Side-chain changes in a minibinder against a Gulosibacter DUF2087 protein

The starting design was a helical minibinder of 78 residues, and its target was a DUF2087 domain-containing protein from Gulosibacter. Nothing was measured in a lab: the structures were predicted, and each effect was judged from the computed interface.

Target sequence: MTHETDQVHEAVRRARMLFSLLATPKLRLALAARLSGNQTDATGASLPPLNWLDESGQVDAALARDTASALMSTISDRAILDASQVSEMPADAGERMELSQRIVSIVFDRFARSQTLSEPELNAGIAMFCRDFALIRRDAVDSGFLERSADGAQYALRESGHIGT

Starting binder sequence: MSEILEAIFKALKEEKDPEKFYQILGLALRAMAVAIRAGRVSAEEGERKLREALGNLSEEDRERLVNFFRKRILPFYR

The predicted pose of the binder on its target:
Amino acid sequence: MTHETDQVHEAVRRARMLFSLLATPKLRLALAARLSGNQTDATGASLPPLNWLDESGQVDAALARDTASALMSTISDRAILDASQVSEMPADAGERMELSQRIVSIVFDRFARSQTLSEPELNAGIAMFCRDFALIRRDAVDSGFLERSADGAQYALRESGHIGT
Amino acid sequence: MSEILEAIFKALKEEKDPEKFYQILGLALRAMAVAIRAGRVSAEEGERKLREALGNLSEEDRERLVNFFRKRILPFYR
């Protein structure tokens, strides 16, 4: 996991916690009271530890801004290019083969679940993640991870059983 | 913005090398899905642009790829 991937995971976790608090009436009121500087417990509910908000109601503004930035990075063109595309395949054959299988697995999980893909569809799907789509397709077929139909018209993961033999 | 998308689609339409074509196509599909999700391009306009840029393919392959984008790729980004 890269450092940026860790930052995104923490940002998502913070956002999920915040909305969980907002969804619960007692916790929502407790959060509002703390943010307002009102230390009196209006509901009897205590907030879980929040690494962006202290007990006095002071918000860590830098962490809040960094969290928003990390969340934005998941939807920007830049984040898609940086997080989901492999710029260069490893020189080591074993590492390359493993990465090729992982990319093909992601393509099928996201775009083909329980189905086959034609070669144009598979090429387009792989190319969304790595420029070396033909190498990746070949590696996956050569290792037996990906199967091609006898007429060459369709591809499926070996484990799916859609093509067989 | 839309200038980047137009440049990508122009490059896609003009590319004759099959390998480079798919490399550009991968970028085009990612960028278009993000633009549609952001509301910068309608899905209808995006499909029209993609179909136009795939004009060098057979009609069968072009429609297969447009349907793949609409039915399988785009929903993942929404």
């Amino acid at each position: 996991m890269t450092h940026e991937t860790d930052q995104v995971h923490e940002a998502v976790r913070r956002a999920r916690m915040l909305f969980s608090l907002l969804a619960t009436p007692k916790l929502r009121l407790a959060l509002a009271a703390r943010l307002s500087g009102n230390q009196t417990d209006a509901t009897g509910a205590s907030l879980p530890p929040l690494n962006w908000l202290d007990e006095s109601g002071q918000v860590d503004a830098a962490l809040a801004r960094d969290t928003a930035s990390a969340l934005m990075s998941t939807i920007s063109d830049r984040a898609i290019l940086d997080a989901s595309q492999v710029s260069e395949m490893p020189a080591d054959a074993g590492e390359r083969m493993e990465l090729s299988q992982r990319i093909v697995s992601i393509v099928f999980d996201r775009f083909a679940r329980s189905q086959t893909l034609s070669e144009p569809e598979l090429n387009a799907g792989i190319a969304m993640f790595c420029r070396d789509f033909a190498l990746i397709r070949r590696d996956a077929v050569d290792s037996g991870f990906l199967e091609r139909s006898a007429d060459g018209a369709q591809y499926a993961l070996r484990e799916s059983g859609h093509i067989g033999t | 913005m839309s200038e980047i998308l137009e440049a990508i689609f122009k490059a896609l339409k003009e590319e004759k090398d099959p390998e480079k074509f798919y490399q550009i196509l991968g970028l085009a599909l990612r960028a278009m899905a993000v633009a549609i999700r952001a509301g910068r391009v309608s899905a209808e306009e995006g499909e029209r642009k993609l179909r136009e840029a795939l004009g060098n393919l057979s009609e069968e392959d072009r429609e297969r790829l447009v349907n793949f984008f609409r039915k399988r790729i785009l929903p993942f980004y929404r």

The binder sat against the target mainly through helices 2 and 4. Along helix 2, Glu19, Tyr22 and Gln23 gathered around target Phe133, while Arg30 and Val34 reached target Ile80. Helix 4 laid Arg64 and Leu65 against target Glu121 and Pro120, respectively, and surrounded target Phe111 with Phe68, Arg72, Ile73 and Phe76. Both helices met target Met128, and binder Arg40, in a loop, formed a salt bridge with target Asp77. Each variant was built on the current lead, meaning the best design up to that point.

The first variant carried p.Phe76Met, and the binder was now predicted to bind the target less readily. On helix 4, the phenylalanine had rested against target Arg110 and Phe111. Methionine kept Arg110 but traded Phe111 for target Leu81, and binder Leu29 and Arg30 lost touch with target Met128 and Leu81, respectively. A flexible chain was probably a poor substitute for a flat ring beside the target's phenylalanine.

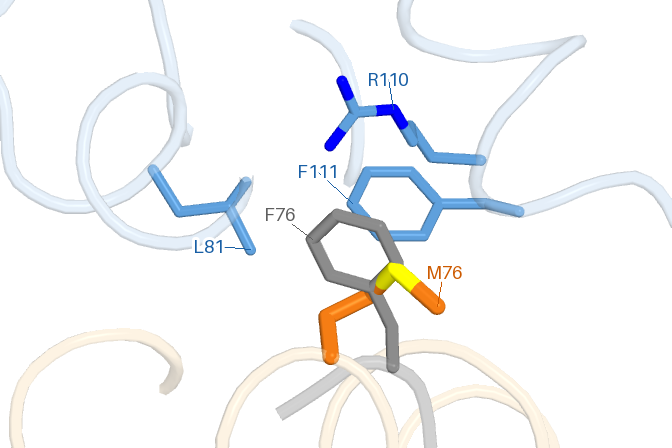
The change p.Phe76Met, with the old side chain in gray, the new one in orange, and target Leu81, Arg110 and Phe111 in blue. Here and below, any dashes link polar atoms that lie close in one sampled model; some don't hold up in repeat predictions, and the text doesn't count them.

The change p.Phe76His had essentially no effect on predicted binding. Histidine retained the contacts with target Arg110 and Phe111, suggesting that even a polar ring could fill this place. Elsewhere, binder Ser2 gained a hydrogen bond to target Asp77, and binder Arg30 left target Leu81. The starting design remained the current lead.

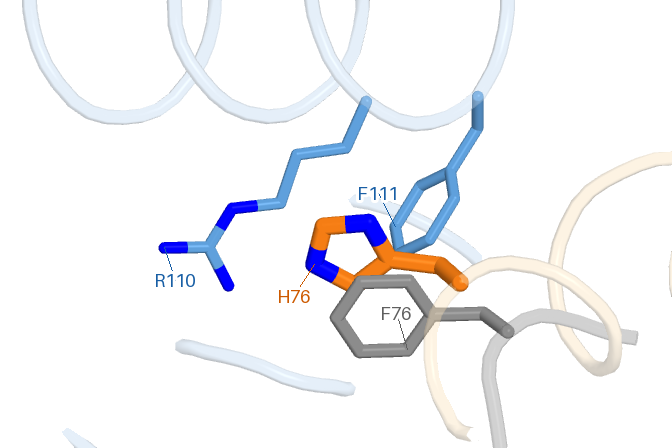
The change p.Phe76His beside target Arg110 and Phe111.

The short version for p.Tyr22Asp with p.Gln23Glu: much worse predicted binding. On helix 2, the tyrosine had covered target Pro120, Asn123 and Phe133, and the glutamine had hydrogen-bonded to the backbone of target Arg131. The variant could not be placed reliably, so its contacts were unknown. Losing a ring and bringing adjacent carboxylates to a partly nonpolar patch were both plausible costs, but they could not be separated.

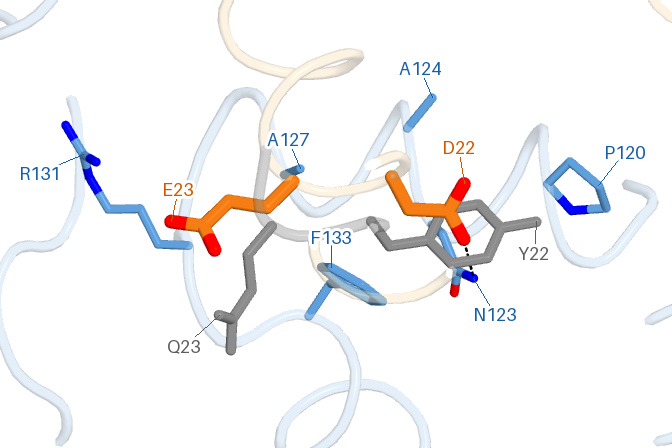
The changes p.Tyr22Asp and p.Gln23Glu with target Pro120, Asn123, Arg131 and Phe133.

On helix 4, p.Ile73Glu in the binder greatly weakened modelled binding to the target. Isoleucine had nestled against target Phe111 and Met128, whereas the glutamate variant had no dependable docking arrangement. A charged group gives up favorable interactions with water when it enters such greasy surroundings, which probably explained the drop.

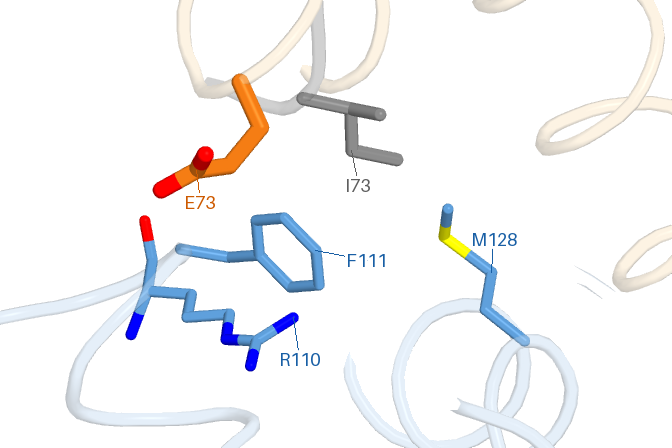
The p.Ile73Glu variant laid onto the earlier design's pose, with target Arg110, Phe111 and Met128.

With p.Arg30Ile and p.Arg64Ile, the binder was expected to bind the target more readily. On helix 2, Arg30 had hydrogen-bonded to target Ser84 and Gln85 and to the backbone of target Ile80 and Met128. Isoleucine gave up those bonds and lay against Ser84 and Met128. On helix 4, position 64 touched target Glu121 both before and after. A compact nonpolar group may have suited the methionine better than a charged one, although neither change was tested alone. Both were carried forward in the new lead.

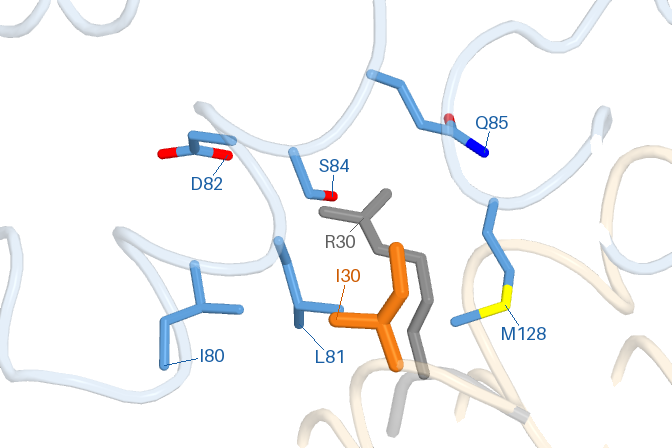
The change p.Arg30Ile among target Ile80, Leu81, Ser84, Gln85 and Met128.

The change p.Leu27Lys improved predicted binding. The helix 2 leucine had only grazed target Leu81 and Gln85. Lysine settled against Gln85, and binder Ile30 gained contact with both of those target residues. A long side chain with a polar end plausibly suited the neighborhood of a glutamine. This variant became the current lead.

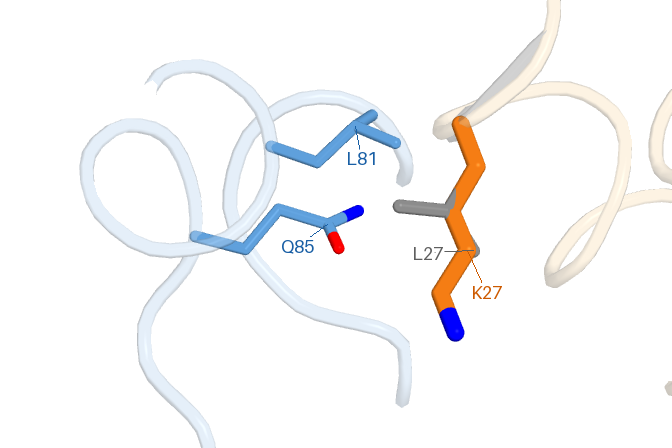
The change p.Leu27Lys near target Leu81 and Gln85, with the old binder laid onto the new pose.

For p.Ile24Leu with p.Leu65Ile, the prediction in short was worse binding. Position 24 on helix 2 had no consistent contact with the target in either form, and position 65 on helix 4 stayed against target Pro120. Binder Arg72 came close to target Arg113, a possible source of repulsion, but the contacts did not reveal which change was responsible. Neither was kept.

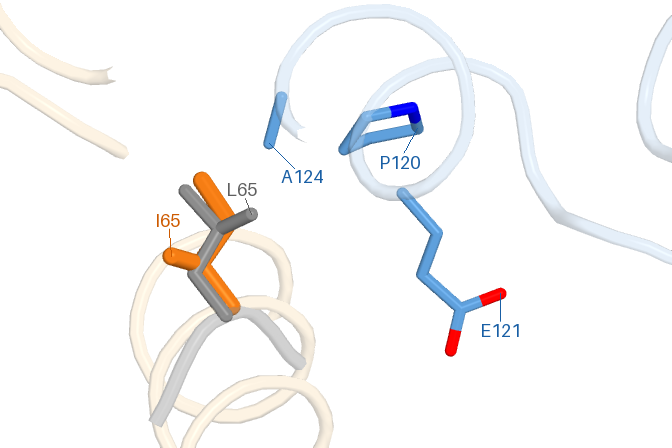
The change p.Leu65Ile with target Pro120, Glu121 and Ala124.

On helix 2, p.Glu19Asp and p.Tyr22Phe together weakened computed binding to the target. Aspartate still touched target Phe133, and phenylalanine kept the tyrosine's partners while adding target Ala124. Farther along, binder Ile30 lost target Leu81 and Gln85. The shorter acid or the missing hydroxyl may have altered how the helix was seated. The current lead stood.

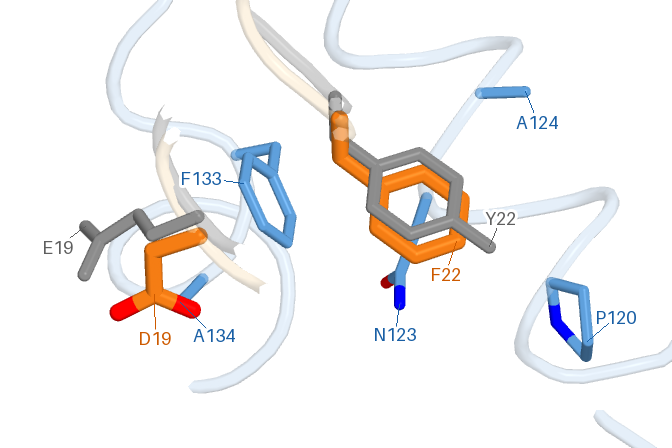
The changes p.Tyr22Phe and p.Glu19Asp with target Pro120, Asn123, Ala124 and Phe133.

Carrying p.Ile73Val, the binder was predicted to bind the target about as before. Valine still reached target Phe111 and Met128. Binder Leu25 picked up target Ala124, and binder Phe68 exchanged target Leu117 for Gly125. Set beside the glutamate variant, this suggested that nonpolar character mattered more here than exact size. Isoleucine was retained.

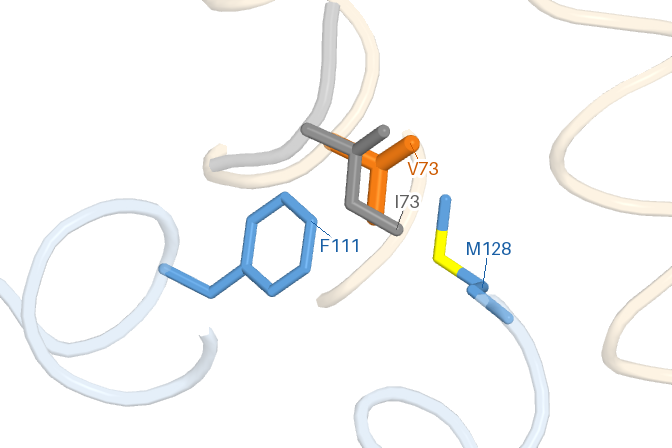
The change p.Ile73Val beside target Phe111 and Met128.

The change p.Phe68Tyr sharply weakened predicted binding. The helix 4 phenylalanine had sat among target Phe111, Leu117, Glu121 and Ala124. Tyrosine lost Ala124, kept the others and added a hydrogen bond to the Glu121 backbone. The site may have been too snug for a hydroxyl, or the new bond too little repayment for stripping that group of water. The change was dropped.

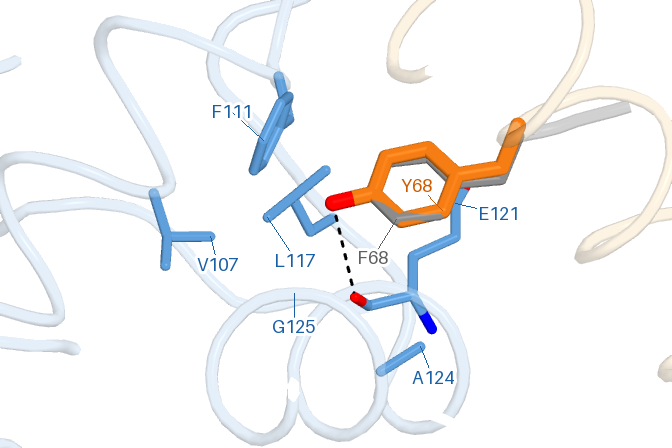
The change p.Phe68Tyr among target Val107, Phe111, Leu117, Glu121, Ala124 and Gly125.

The short version for p.Gly26Tyr: far worse binding was expected. This helix 2 glycine had lain just within reach of target Gln85, Ala124, Ala127 and Met128, and with tyrosine the prediction yielded no trustworthy complex. Glycine's faint contacts probably marked a close approach between the two proteins, with no room for a bulky ring. Glycine stayed.

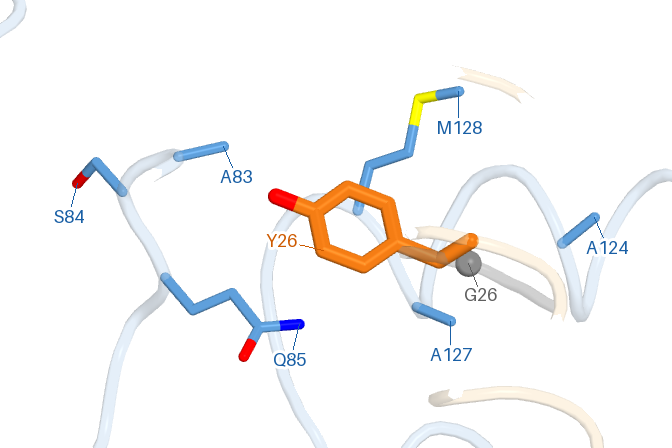
The change p.Gly26Tyr with target Gln85, Ala124, Ala127 and Met128.

Across helices 2 and 4, p.Lys27Tyr and p.Phe68His in the binder greatly weakened predicted binding. The lysine had touched target Gln85, and the phenylalanine had occupied the site lined by target Phe111 and Leu117. The variant's placement was too uncertain to read new contacts. A polar ring at binder position 68 could have been costly, as with p.Phe68Tyr, but the change at position 27 might also have contributed. Both were discarded.

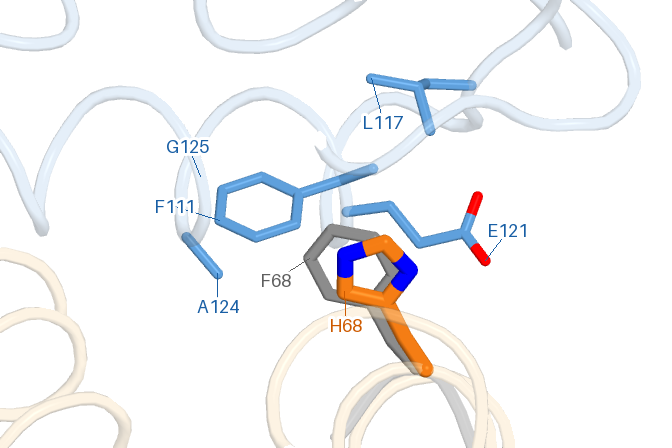
The change p.Phe68His, with the variant laid onto the earlier design's pose, near target Phe111, Leu117, Glu121 and Ala124.

With p.Lys27Asn, the binder was expected to bind about as readily as the current lead. Where lysine had leaned on target Gln85, asparagine hydrogen-bonded to it and touched target Leu81. A positive charge therefore seemed unnecessary here. Binder Arg72 again approached target Arg113, this time without an evident net penalty. Lysine was kept.

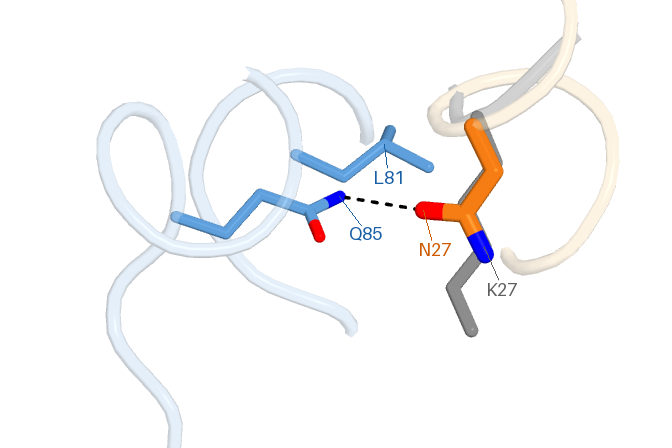
The change p.Lys27Asn beside target Leu81 and Gln85.

On its own, p.Leu65Ile greatly weakened modelled binding. Both isomers touched target Pro120, so the contacts did not explain the result. Isoleucine branches closer to the backbone and may have fitted helix 4 less well. The drop had been smaller alongside p.Ile24Leu, hinting at some compensation within the binder. Leucine was retained.

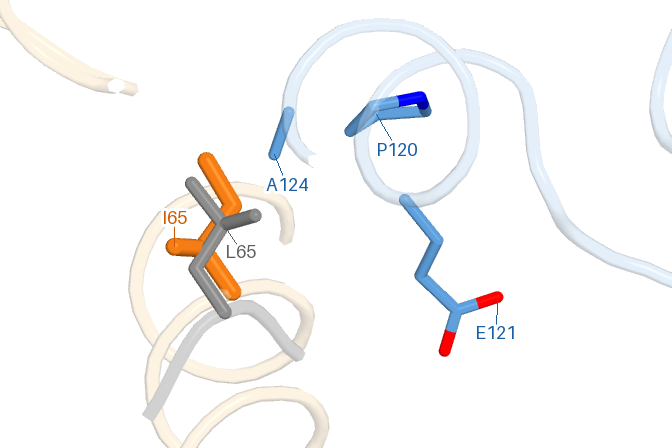
The change p.Leu65Ile near target Pro120, Glu121 and Ala124.

In brief, p.Tyr22Arg gave much worse predicted binding. The ring that had spanned target Pro120, Asn123 and Phe133 was gone, and no reliable bound arrangement emerged. Variants with either charge at binder position 22 had now lost their placement, while the phenylalanine variant had kept it, which suggested that this patch favored an aromatic face. The current lead was unchanged.

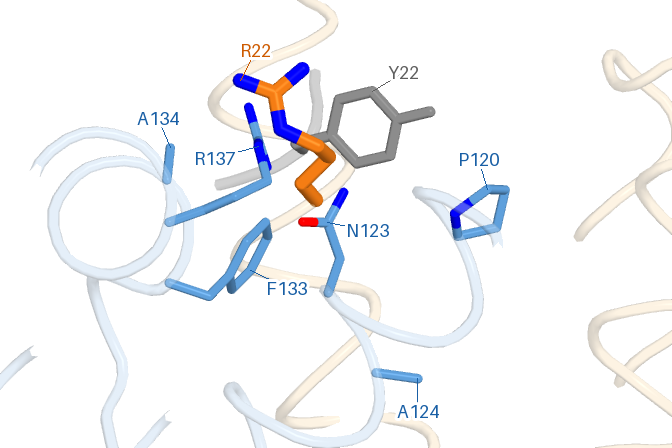
The change p.Tyr22Arg with target Pro120, Asn123, Phe133 and Arg137.

On helix 2, p.Gln23Glu and p.Ile30Arg in the binder weakened computed binding to the target. Glutamate still touched target Arg131 but lost the hydrogen bond to its backbone and the contact with target Phe133. Unlike glutamine, a carboxylate cannot donate a hydrogen bond to a carbonyl. The restored arginine traded target Ser84 for Ile80 and bonded to the backbone of target Leu81 and Met128. Either change could have caused the decline, and neither was carried forward.

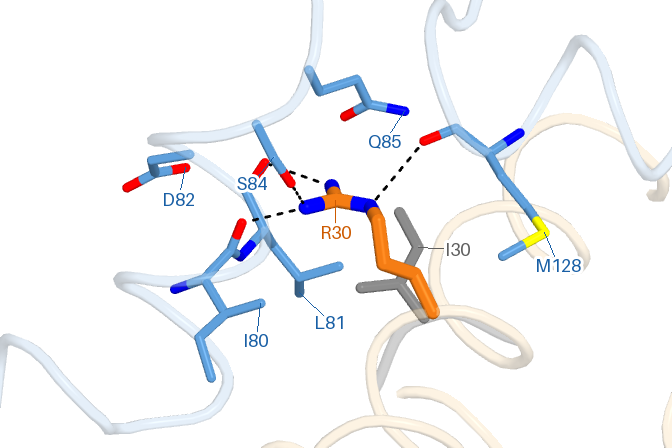
The change p.Ile30Arg among target Ile80, Leu81, Ser84, Gln85 and Met128.

With p.Val34Tyr, the binder was predicted to bind the target more readily. Both side chains reached from helix 2 to target Ile80, though the ring offered a broader surface. Elsewhere, the backbone of binder Ser2 gained a hydrogen bond to target Glu4, binder Leu25 met target Ala124, and binder Tyr77 met target Phe111, while binder Ile30 lost target Leu81 and Gln85. The benefit may therefore have come partly from a wider resettling of the interface. This variant became the current lead.

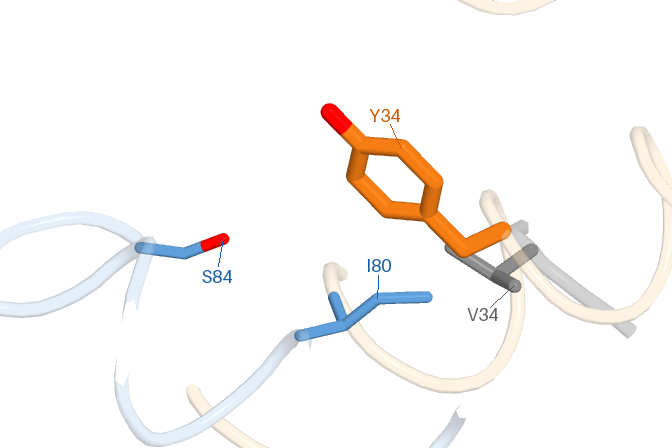
The change p.Val34Tyr beside target Ile80 and Ser84.

The pair p.Ala31Glu and p.Phe68Val severely weakened predicted binding. The helix 2 alanine had only skirted target Asp77 and Leu81, while the phenylalanine had lain against target Phe111, Glu121, Ala124 and Gly125. The variant could not be docked with any certainty. Glutamate may have been repelled by the target's aspartate, and valine may have left a cavity, but their shares were unknown. Neither was kept.

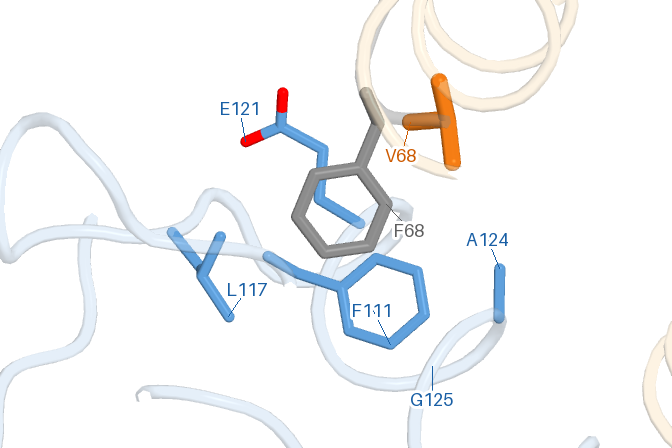
The change p.Phe68Val among target Phe111, Leu117, Glu121, Ala124 and Gly125.

The best design overall carried p.Leu27Lys, p.Arg30Ile, p.Val34Tyr and p.Arg64Ile, and was predicted to bind far better than the starting design.

Final binder sequence: MSEILEAIFKALKEEKDPEKFYQILGKALIAMAYAIRAGRVSAEEGERKLREALGNLSEEDREILVNFFRKRILPFYR

Its interface was modelled with confidence and extended to the binder's N-terminal region, although that sequence had not changed. Binder Ser2 hydrogen-bonded to target Glu4 and Asp77, binder Glu3 bonded to target His9, and binder Ile4 lay against target Thr74 and Arg78. Binder Lys27 now rested on target Leu81, and the salt bridge from binder Arg40 to target Asp77 persisted.

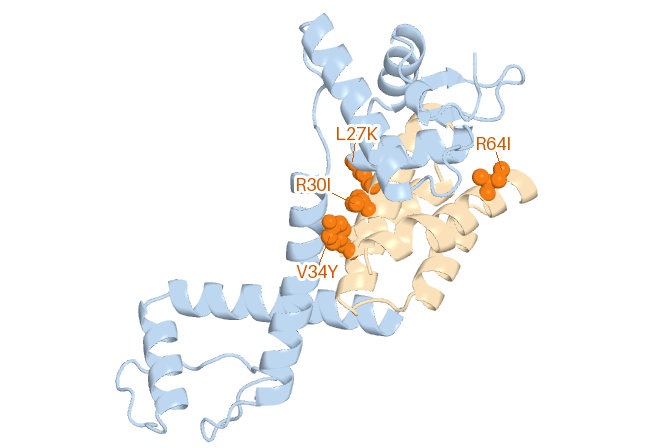
The whole final complex, with the target in pale blue, the binder in pale orange, and side chains that differ from the start as orange spheres.

Taken together, the predictions favored a binder that covered target Phe111, Met128, Pro120 and Phe133 with well-fitted, largely nonpolar side chains. On binder helix 4, that meant phenylalanine at 68, leucine at 65, isoleucine or valine at 73, and a ring, phenylalanine or histidine, at 76. On helix 2, they favored tyrosine at 22 and 34, glycine at 26, and a polar residue such as lysine or asparagine at 27. Isoleucines at 30 and 64 were favored as a pair, and glutamine at 23 looked worth keeping for its bond to the target backbone, though it was never changed alone. The predictions argued against charge at 22, an acid at 73, bulk at 26, branching near the backbone at 65, and even an added hydroxyl at 68. Extra hydrogen bonds were no guarantee of better predicted binding on this surface, where shape and nonpolar fit appeared to count for more.